# A minibinder against a HECT domain-containing protein

The binder covers a largely helical surface of a HECT domain-containing protein from Percomorphaceae, where leucines, isoleucines and tyrosines lie among scattered charged groups.

Target sequence: MSTKQQCKFNINRSAVWEGALRGFQRLSYDPNLMICVKFSDDMGKNEEGLDLGGPRREFLRLLMDTIARSAMFEGKENCKNLALDSTALRGDWYYISGRAIAVHGGPPPNFLSPTVFSLLVGNSANPALEDIADLELFEKVRKIL

Starting design, a minibinder of 63 residues: SVPLAATLFFLLQVEAGPPPDDDEETEEERRRRLEIYDIQEELAREAGADDFLEDFRRWRPDR

Structure prediction before any mutation:
Amino acid sequence: MSTKQQCKFNINRSAVWEGALRGFQRLSYDPNLMICVKFSDDMGKNEEGLDLGGPRREFLRLLMDTIARSAMFEGKENCKNLALDSTALRGDWYYISGRAIAVHGGPPPNFLSPTVFSLLVGNSANPALEDIADLELFEKVRKIL
Amino acid sequence: SVPLAATLFFLLQVEAGPPPDDDEETEEERRRRLEIYDIQEELAREAGADDFLEDFRRWRPDR
């Protein structure tokens, strides 16, 4: 079933998160393929024709905005930290958001606090890991990441 | 701190990926996934997020 070429996402502008969820959770989703986005309106009418980059960039912009407003993030508008939220856990927000950030391809989102930003761009040697007070727990995390 | 713990939890959730269905997860891969979940519980506990920790335990597919 290789839908070779691209992973197609059909996105209603009023339901961006739901579209992302369907697209990224699909069994056929392949992170090595480019996503191809087609927008529709509330009446199911497709927006105009083929755009090989514009719809994708617009979708990812809308998705990042949605993620920034989610229960996963707290704090000041452009300095948000992650939170532990049960609704976000059940809705798979953590995994999907990580996927979306990776597919975005640019620098991590600018709404993140410096702490979160540095952890996302860092490797297993990220110095923020040394701030964990429990040294045993710190070593466990370090070995995985 | 809670923000640090939550960030590490997030990174570990991405690292673990979606739980495999009946596919080809080896015993070694399963042990790594369960280790990640155990670390995530420790992070939630250290953050004092008791309600979240309870919900995470219910969420875990290996329950």
């Amino acid at each position: 079933m290789s839908t070779k070429q691209q992973c197609k996402f059909n996105i209603n502008r009023s339901a961006v998160w739901e579209g992302a969820l369907r697209g990224f959770q699909r069994l056929s989703y392949d992170p090595n393929l480019m996503i191809c986005v087609k927008f529709s309106d509330d009446m199911g009418k497709n927006e105009e024709g083929l755009d090989l980059g514009g719809p994708r960039r617009e979708f990812l912009r809308l998705l990042m905005d949605t993620i920034a407003r989610s229960a996963m993030f707290e704090g000041k508008e452009n300095c948000k930290n992650l939170a532990l939220d049960s609704t976000a856990l059940r809705g798979d927000w953590y995994y999907i958001s990580g996927r979306a950030i990776a597919v975005h391809g640019g620098p991590p989102p600018n709404f993140l606090s410096p702490t979160v930003f540095s952890l996302l761009v860092g490797n297993s040697a990220n110095p923020a890991l040394e701030d964990i007070a429990d040294l045993e727990l710190f070593e466990k995390v370090r070995k995985i990441l | 701190s809670v923000p640090l713990a939550a960030t590490l939890f997030f990174l570990l959730q991405v690292e673990a990926g979606p739980p495999p269905d009946d596919d080809e997860e080896t015993e070694e891969e399963r042990r790594r996934r369960l280790e990640i979940y155990d670390i995530q519980e420790e992070l939630a506990r250290e953050a004092g997020a008791d309600d979240f920790l309870e919900d995470f335990r219910r969420w875990r597919p290996d329950r």

The binder's first helix reaches from target L82 and Y94 to L145. Its second follows target L137, K140 and I144, and its third covers target L84 to R90. All structures and outcomes here are computed, and none has been confirmed by experiment.

Each candidate adds three substitutions to the working design, the best so far, so the effect of any single substitution can only be inferred.

## Q13M, E24D and A49F

Binder Q13, in the first helix, rests on target Y94. In the binder's loops, A49 grazes target L84 and E24 has no steady partner. The candidate is predicted to impair binding and is set aside. M13 keeps the tyrosine contact, F49 settles against target L84 and D24 stays free, so the contacts do not explain the loss.

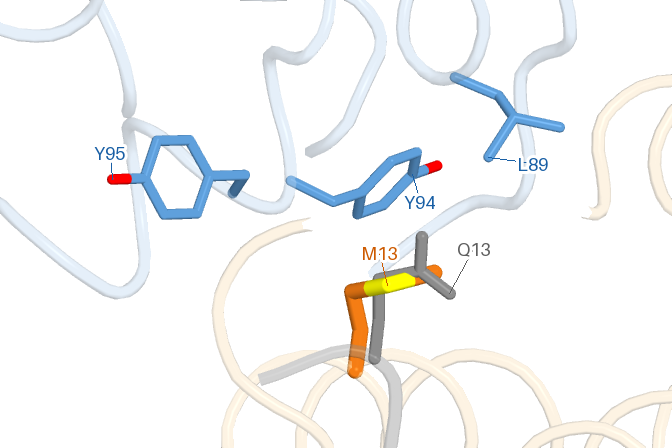
Q13M near target L89, Y94 and Y95, with the old side chain gray, the new one orange and target residues blue. These views use one predicted model apiece and draw its polar contacts as dashes; the text follows the consensus of the predictions, so the two can differ.

## T7V, L8I and A49F

In the first helix, T7 touches target L82, V116 and L119, and L8 meets target L129, I132 and V141. A49 skims target L84. Together the substitutions are predicted to impair binding. V7 and I8 keep those partners and F49 engages more fully, but contacts with target N81, A83 and Y94 lapse elsewhere, suggesting a subtly reseated helix.

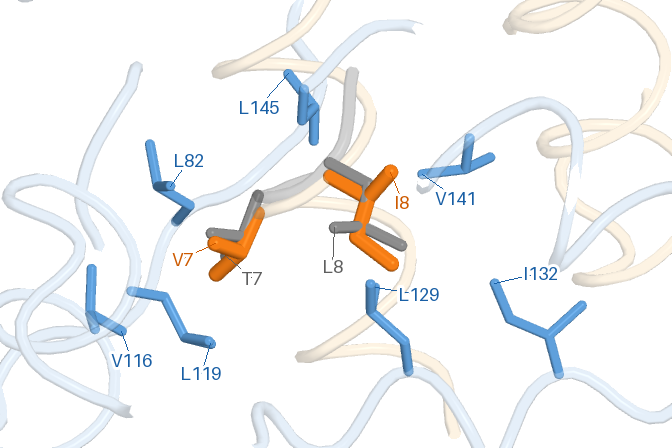
L8I and T7V among target L82, V116, L119, L129, I132 and V141.

## P3Y, L12F and D55E

Binder P3 touches target N81, and L12 touches target I144 and L145. D55 hydrogen-bonds to target S86 and forms a salt bridge with target R90. The prediction is impaired binding. Y3 keeps its partner and F12 adds target V141, but E55 loses the hydrogen bond, as does binder R32 at target I144. Glutamate may be too long for the bond to serine.

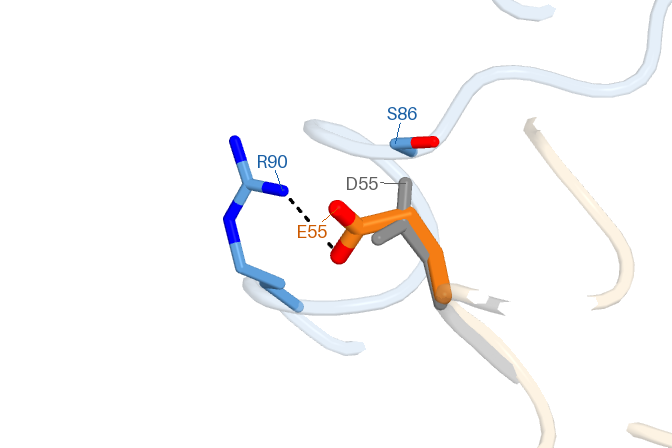
D55E beside target S86 and R90.

## G17V, R32L and E35M

Loop residue G17 brushes target Y95. In the second helix, R32 hydrogen-bonds to the backbone of target I144, a residue E35 grazes. This set is predicted to impair binding severely, and the binder cannot be reliably placed. Leucine cannot replace arginine's hydrogen bond, and valine may restrict the loop.

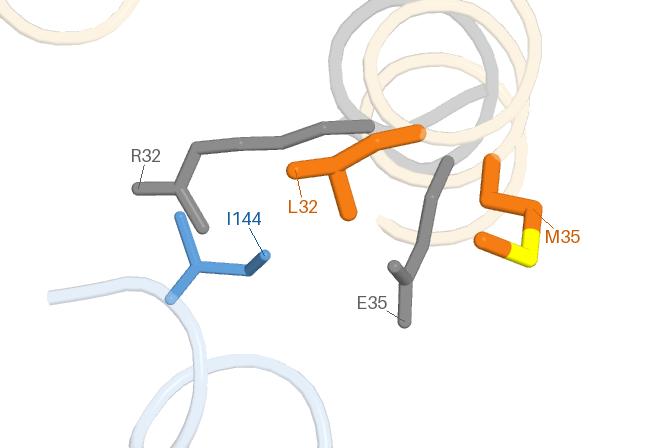
R32L and E35M near target I144, laid onto the working design's pose.

## E15Y, P18M and A49M

Binder E15 lightly touches target I144 and L145, P18 rests on target Y95, and A49 skims target L84. A large impairment of binding is predicted. No dependable arrangement emerges, perhaps because proline's rigid ring helps shape the loop.

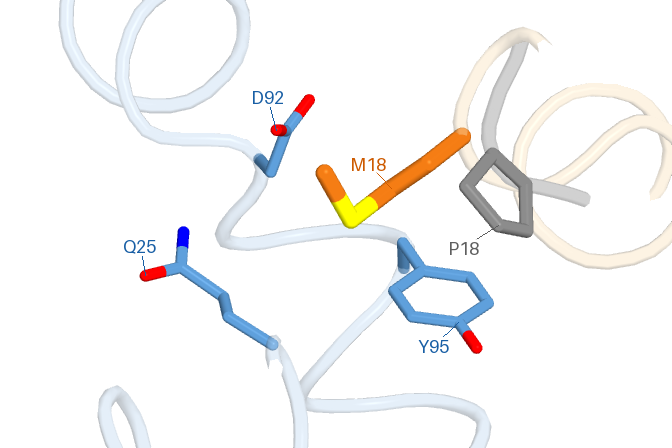
P18M with target Q25, D92 and Y95.

## T7Y, V14M and E42W

Binder T7 sits against target L82, V116 and L119, while V14 grazes target Y94, Y95 and G98. E42 touches target L137 and pairs with target K140. These larger side chains are predicted to impair binding. Y7 adds target A128 and a hydrogen bond to target N126, M14 meets target G98, and W42 spreads to target E136. The lost salt bridge, or crowding, may outweigh these gains.

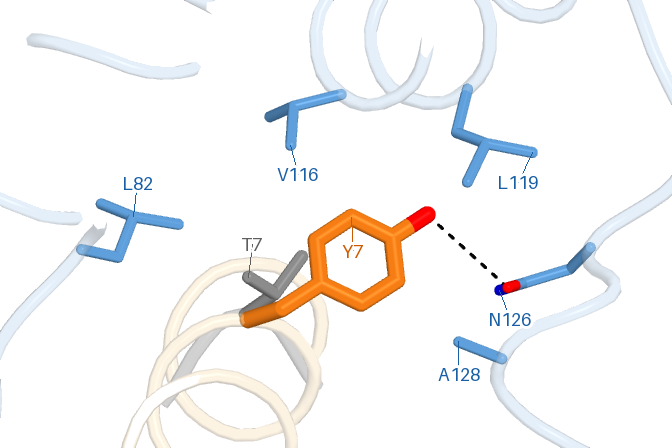
T7Y among target L82, V116, L119, N126 and A128.

## P3Q, L8I and L11K

Along the first helix, P3 touches target N81, L8 meets target L129, I132 and V141, and L11 leans on target L145. The candidate is predicted to improve binding and becomes the working design.

Q3 hydrogen-bonds to the backbone of target L82, and I8 keeps leucine's partners. K11 retains target L145 while bonding to the backbones of target L120 and G122. Lysine offers a nonpolar stem with a tip that donates hydrogen bonds, and the new backbone bonds plausibly anchor the helix.

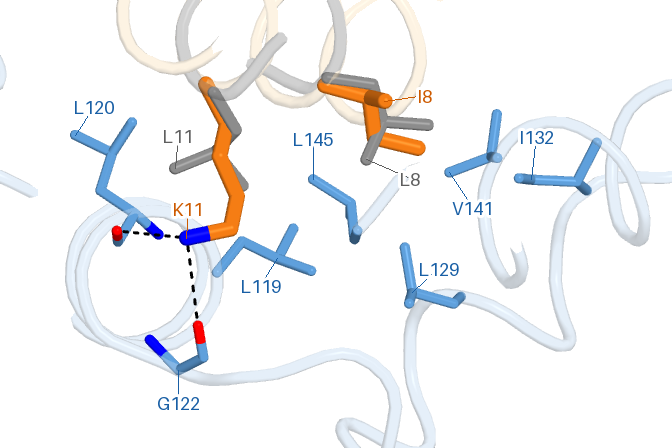
L8I and L11K with target L120, G122, L129, I132, V141 and L145.

## Q3M, Q13K and L43N

Binder Q3 bonds to the backbone of target L82, Q13 rests on target Y94, and L43 covers target L137. The changes are predicted to impair binding greatly, leaving the binder's position uncertain. Methionine lacks glutamine's amide and asparagine is a poor partner for leucine, so either may contribute.

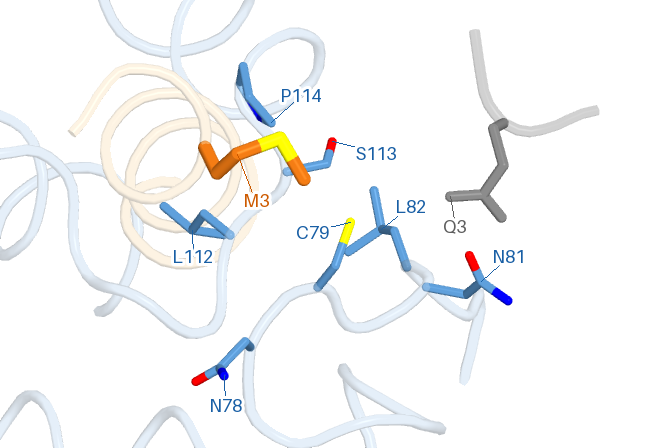
Q3M near target N81 and L82, superimposed on the working design's pose.

## F9M, K11Y and E35V

Binder F9 touches target L84, K11 bonds to target L120 and G122, and E35 meets target I144. Binding is predicted to be strongly impaired. M9 keeps its partner, but V35 scarcely reaches its own. Y11 bonds instead to the backbone of target L119, while binder T7 and I8 lose contacts, as though the ring displaces the helix.

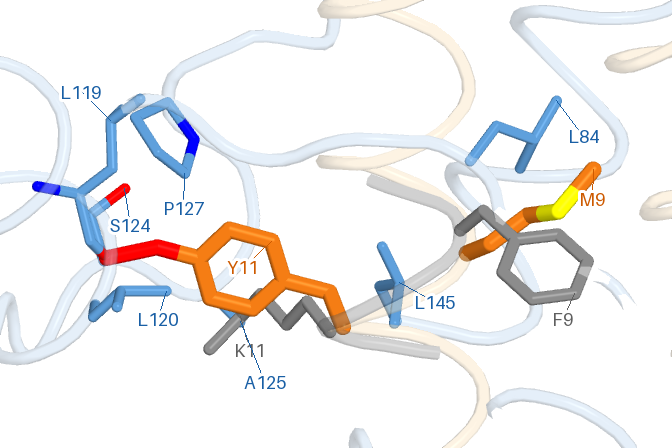
K11Y and F9M with target L84, L119, A125 and L145.

## E35R, I39V and E46M

In the second helix, E35 touches target I144, I39 meets target K140 and I144, and E46 brushes target A133, D134 and L137. Predicted binding is essentially unchanged, and the working design stays. V39 preserves isoleucine's contacts, while R35 and M46 make only glancing ones, suggesting some tolerance along this stretch.

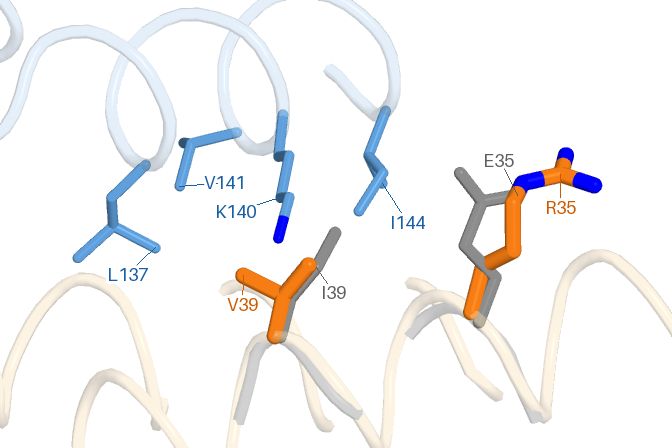
I39V and E35R beside target L137, K140, V141 and I144.

## T7S, E24D and D62R

Binder T7 touches target V116 and L119. In the loops, E24 now meets target L27, and D62 has no lasting partner. This combination is predicted to improve binding, and all three substitutions are carried forward.

S7 and D24 only graze the target, and R62 remains free. Elsewhere, binder L4 gains target A128 and binder F10 gains target V116, although K11 loses its bond to target L120. The smaller serine may let its neighbors settle closer, but the loop substitutions could also matter.

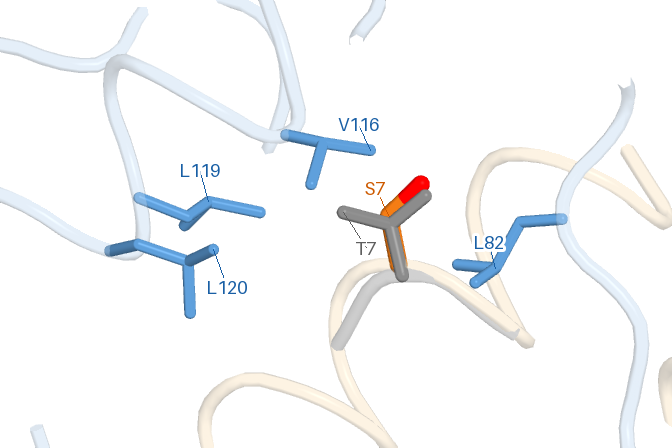
T7S among target L82, V116, L119 and L120.

## D24N, F52S and D55E

Binder D24 skims target L27. In the third helix, F52 covers target L84, D85, S86 and L89, and D55 hydrogen-bonds to target S86. The candidate is predicted to impair binding sharply and yields no trustworthy complex. Losing the broad aromatic face is a likely cause, since serine cannot fill that space.

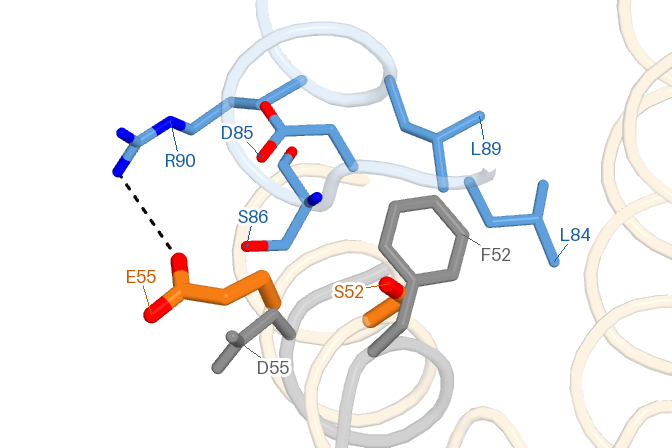
F52S and D55E with target L84, D85, S86, L89 and R90.

## Q3N, R32M and L43K

Binder Q3 and R32 bond to the backbones of target L82 and I144, respectively, and L43 rests on target L137. Severely impaired binding is predicted, with no reliable placement. Asparagine may fall short, methionine cannot donate arginine's bond, and lysine brings charge to a nonpolar contact.

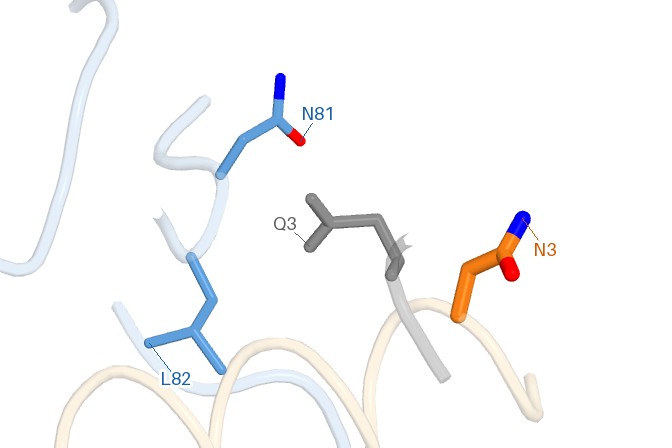
Q3N beside target N81 and L82, laid onto the working design's pose.

## P18I, A44V and D55Y

Binder P18 lies on target Y95, A44 grazes target L84, and D55 bonds to target S86. The substitutions are predicted to impair binding. I18 adds target Q25 and V44 stays marginal. Y55 reaches target L89 but forfeits the hydrogen bond, and binder W59 loses target R90. The added bulk seems a poor exchange.

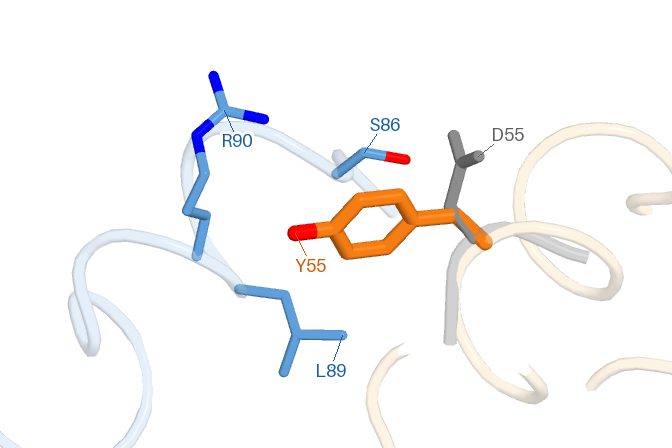
D55Y near target S86, L89 and R90.

## F10Y, E35I and I36V

Binder F10 nestles among target L82, Y94, S97, G98, V116 and L120, while E35 and I36 touch target I144. This set is predicted to impair binding greatly. Y10 bonds to the backbone of target L120 but loses target L82, S97 and V116, and both I35 and V36 retain only faint contact. The pocket may not fit a hydroxyl without shifting the ring.

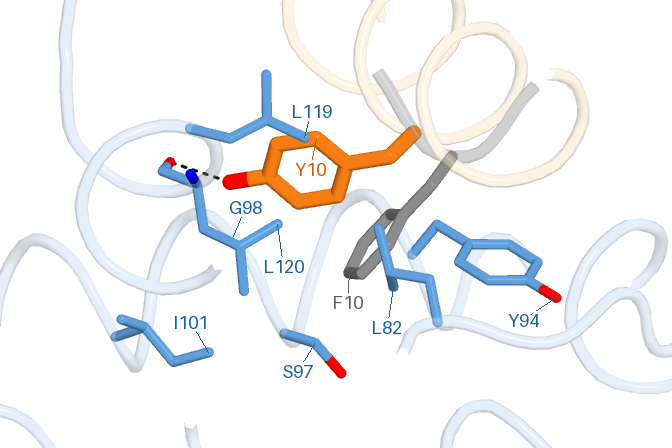
F10Y among target L82, Y94, S97, G98 and L120.

## R32E, E42V and L43F

Binder R32 bonds to target I144, E42 pairs with target K140, and both E42 and L43 touch target L137. The prediction is a large impairment of binding. E32 loses contact, V42 has no salt bridge, and F43 extends to target I132 and V141 as the binder shifts. Lost polar anchors and extra bulk probably combine to move it.

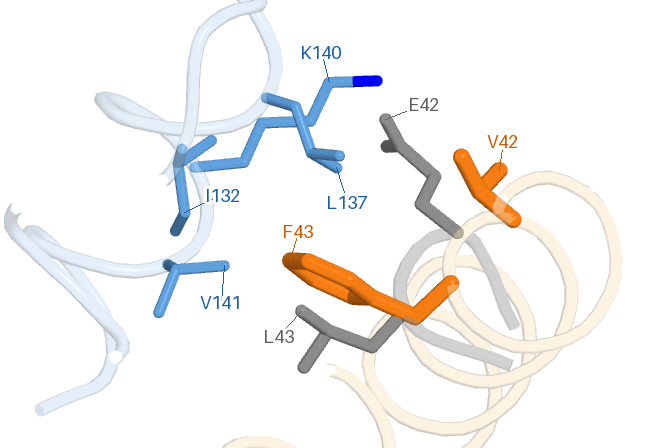
L43F and E42V with target I132, L137, K140 and V141.

## Q3I, P18L and W59Q

Binder Q3 bonds to target L82, P18 meets target Y95, and W59, in the third helix, lies across target L89 and R90. Replacing them is predicted to impair binding severely. The complex is too uncertain to interpret, though losing both the amide bond to the target backbone and the indole surface could account for this.

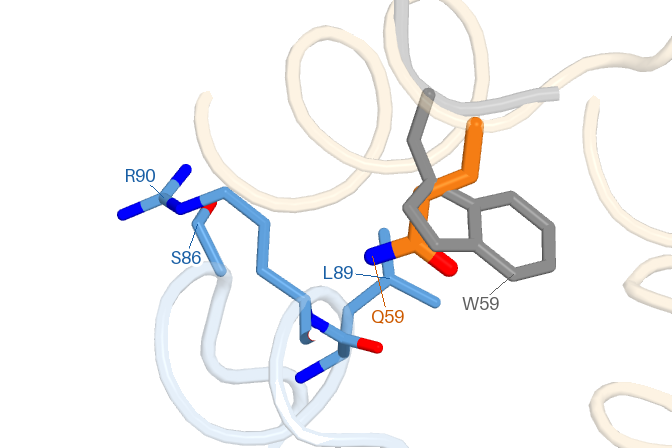
W59Q near target S86, L89 and R90, superimposed on the working design's pose.

## L4D, P18L and D55Q

Binder L4 touches target A128, D131 and I132, P18 rests on target Y95, and D55 bonds to target S86. Binding is predicted to be greatly impaired. D4 loses target I132 and sits close to target D131, where the like charges probably repel. L18 scarcely reaches the tyrosine, and Q55 makes no hydrogen bond.

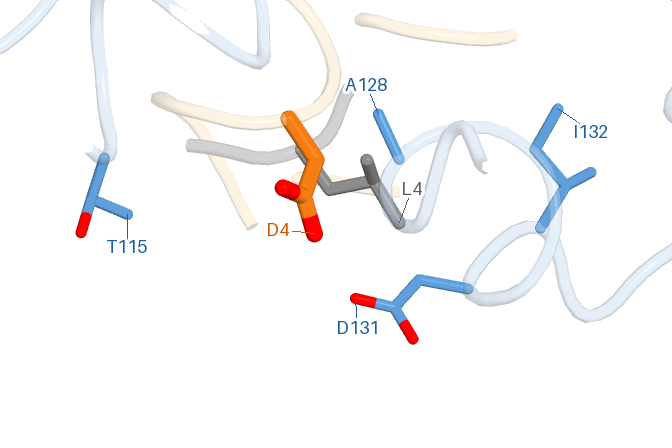
L4D beside target T115, A128, D131 and I132.

## I39N, D55E and W59S

Binder I39 meets target K140 and I144, D55 bonds to target S86, and W59 covers target L89 and R90. The candidate is predicted to impair binding strongly and has no well-defined placement. Small polar side chains likely strip nonpolar contact from two helices at once.

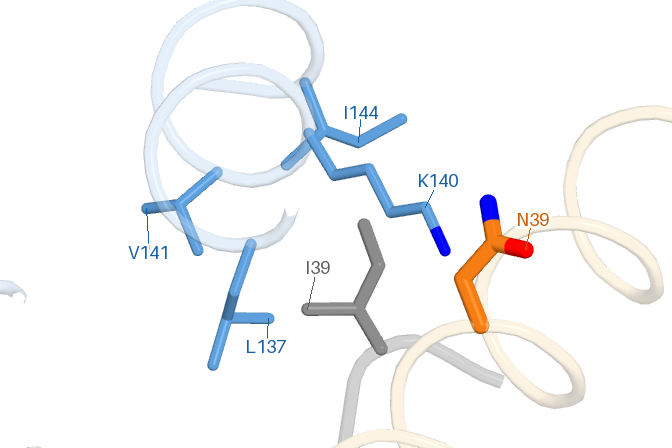
I39N near target L137, K140, V141 and I144, laid onto the working design's pose.

## The resulting design

The best design carries P3Q, T7S, L8I, L11K, E24D and D62R. It is predicted to bind far better than the starting design, through a confidently modelled interface.

Final sequence: SVQLAASIFFKLQVEAGPPPDDDDETEEERRRRLEIYDIQEELAREAGADDFLEDFRRWRPRR

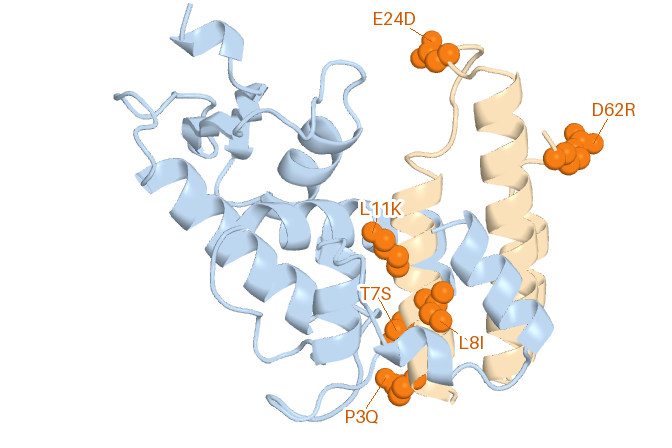
The final complex, with the target pale blue, the binder pale orange and side chains that differ from the start as orange spheres.

## What this target wants from a binder

The predictions favor a first helix with a nonpolar face: L4 and I8 against target I132, and F10 in the pocket between target L82, Y94 and L120. They also favor a small residue at binder position 7 and long hydrogen-bond donors aimed at the target's backbone. In the final model, binder Q3, K11 and R32 bond to target L82, L119 and I144, respectively.

In the second helix, the favored pattern is aliphatic side chains at 39 and 43, with E42 opposite target K140. In the third, it is aromatic F52 and W59 over target L89, with the short D55 bonding to target S86. Proline is favored at loop position 18, beside target Y95.

Although no substitution is tested alone, the predictions argue against an acid near target D131, polar replacements at binder positions 39, 43, 52 and 59, and tyrosine at 7, 10 or 11. They also discourage trading a well-placed hydrogen bond or salt bridge for a larger side chain that merely touches more of the target.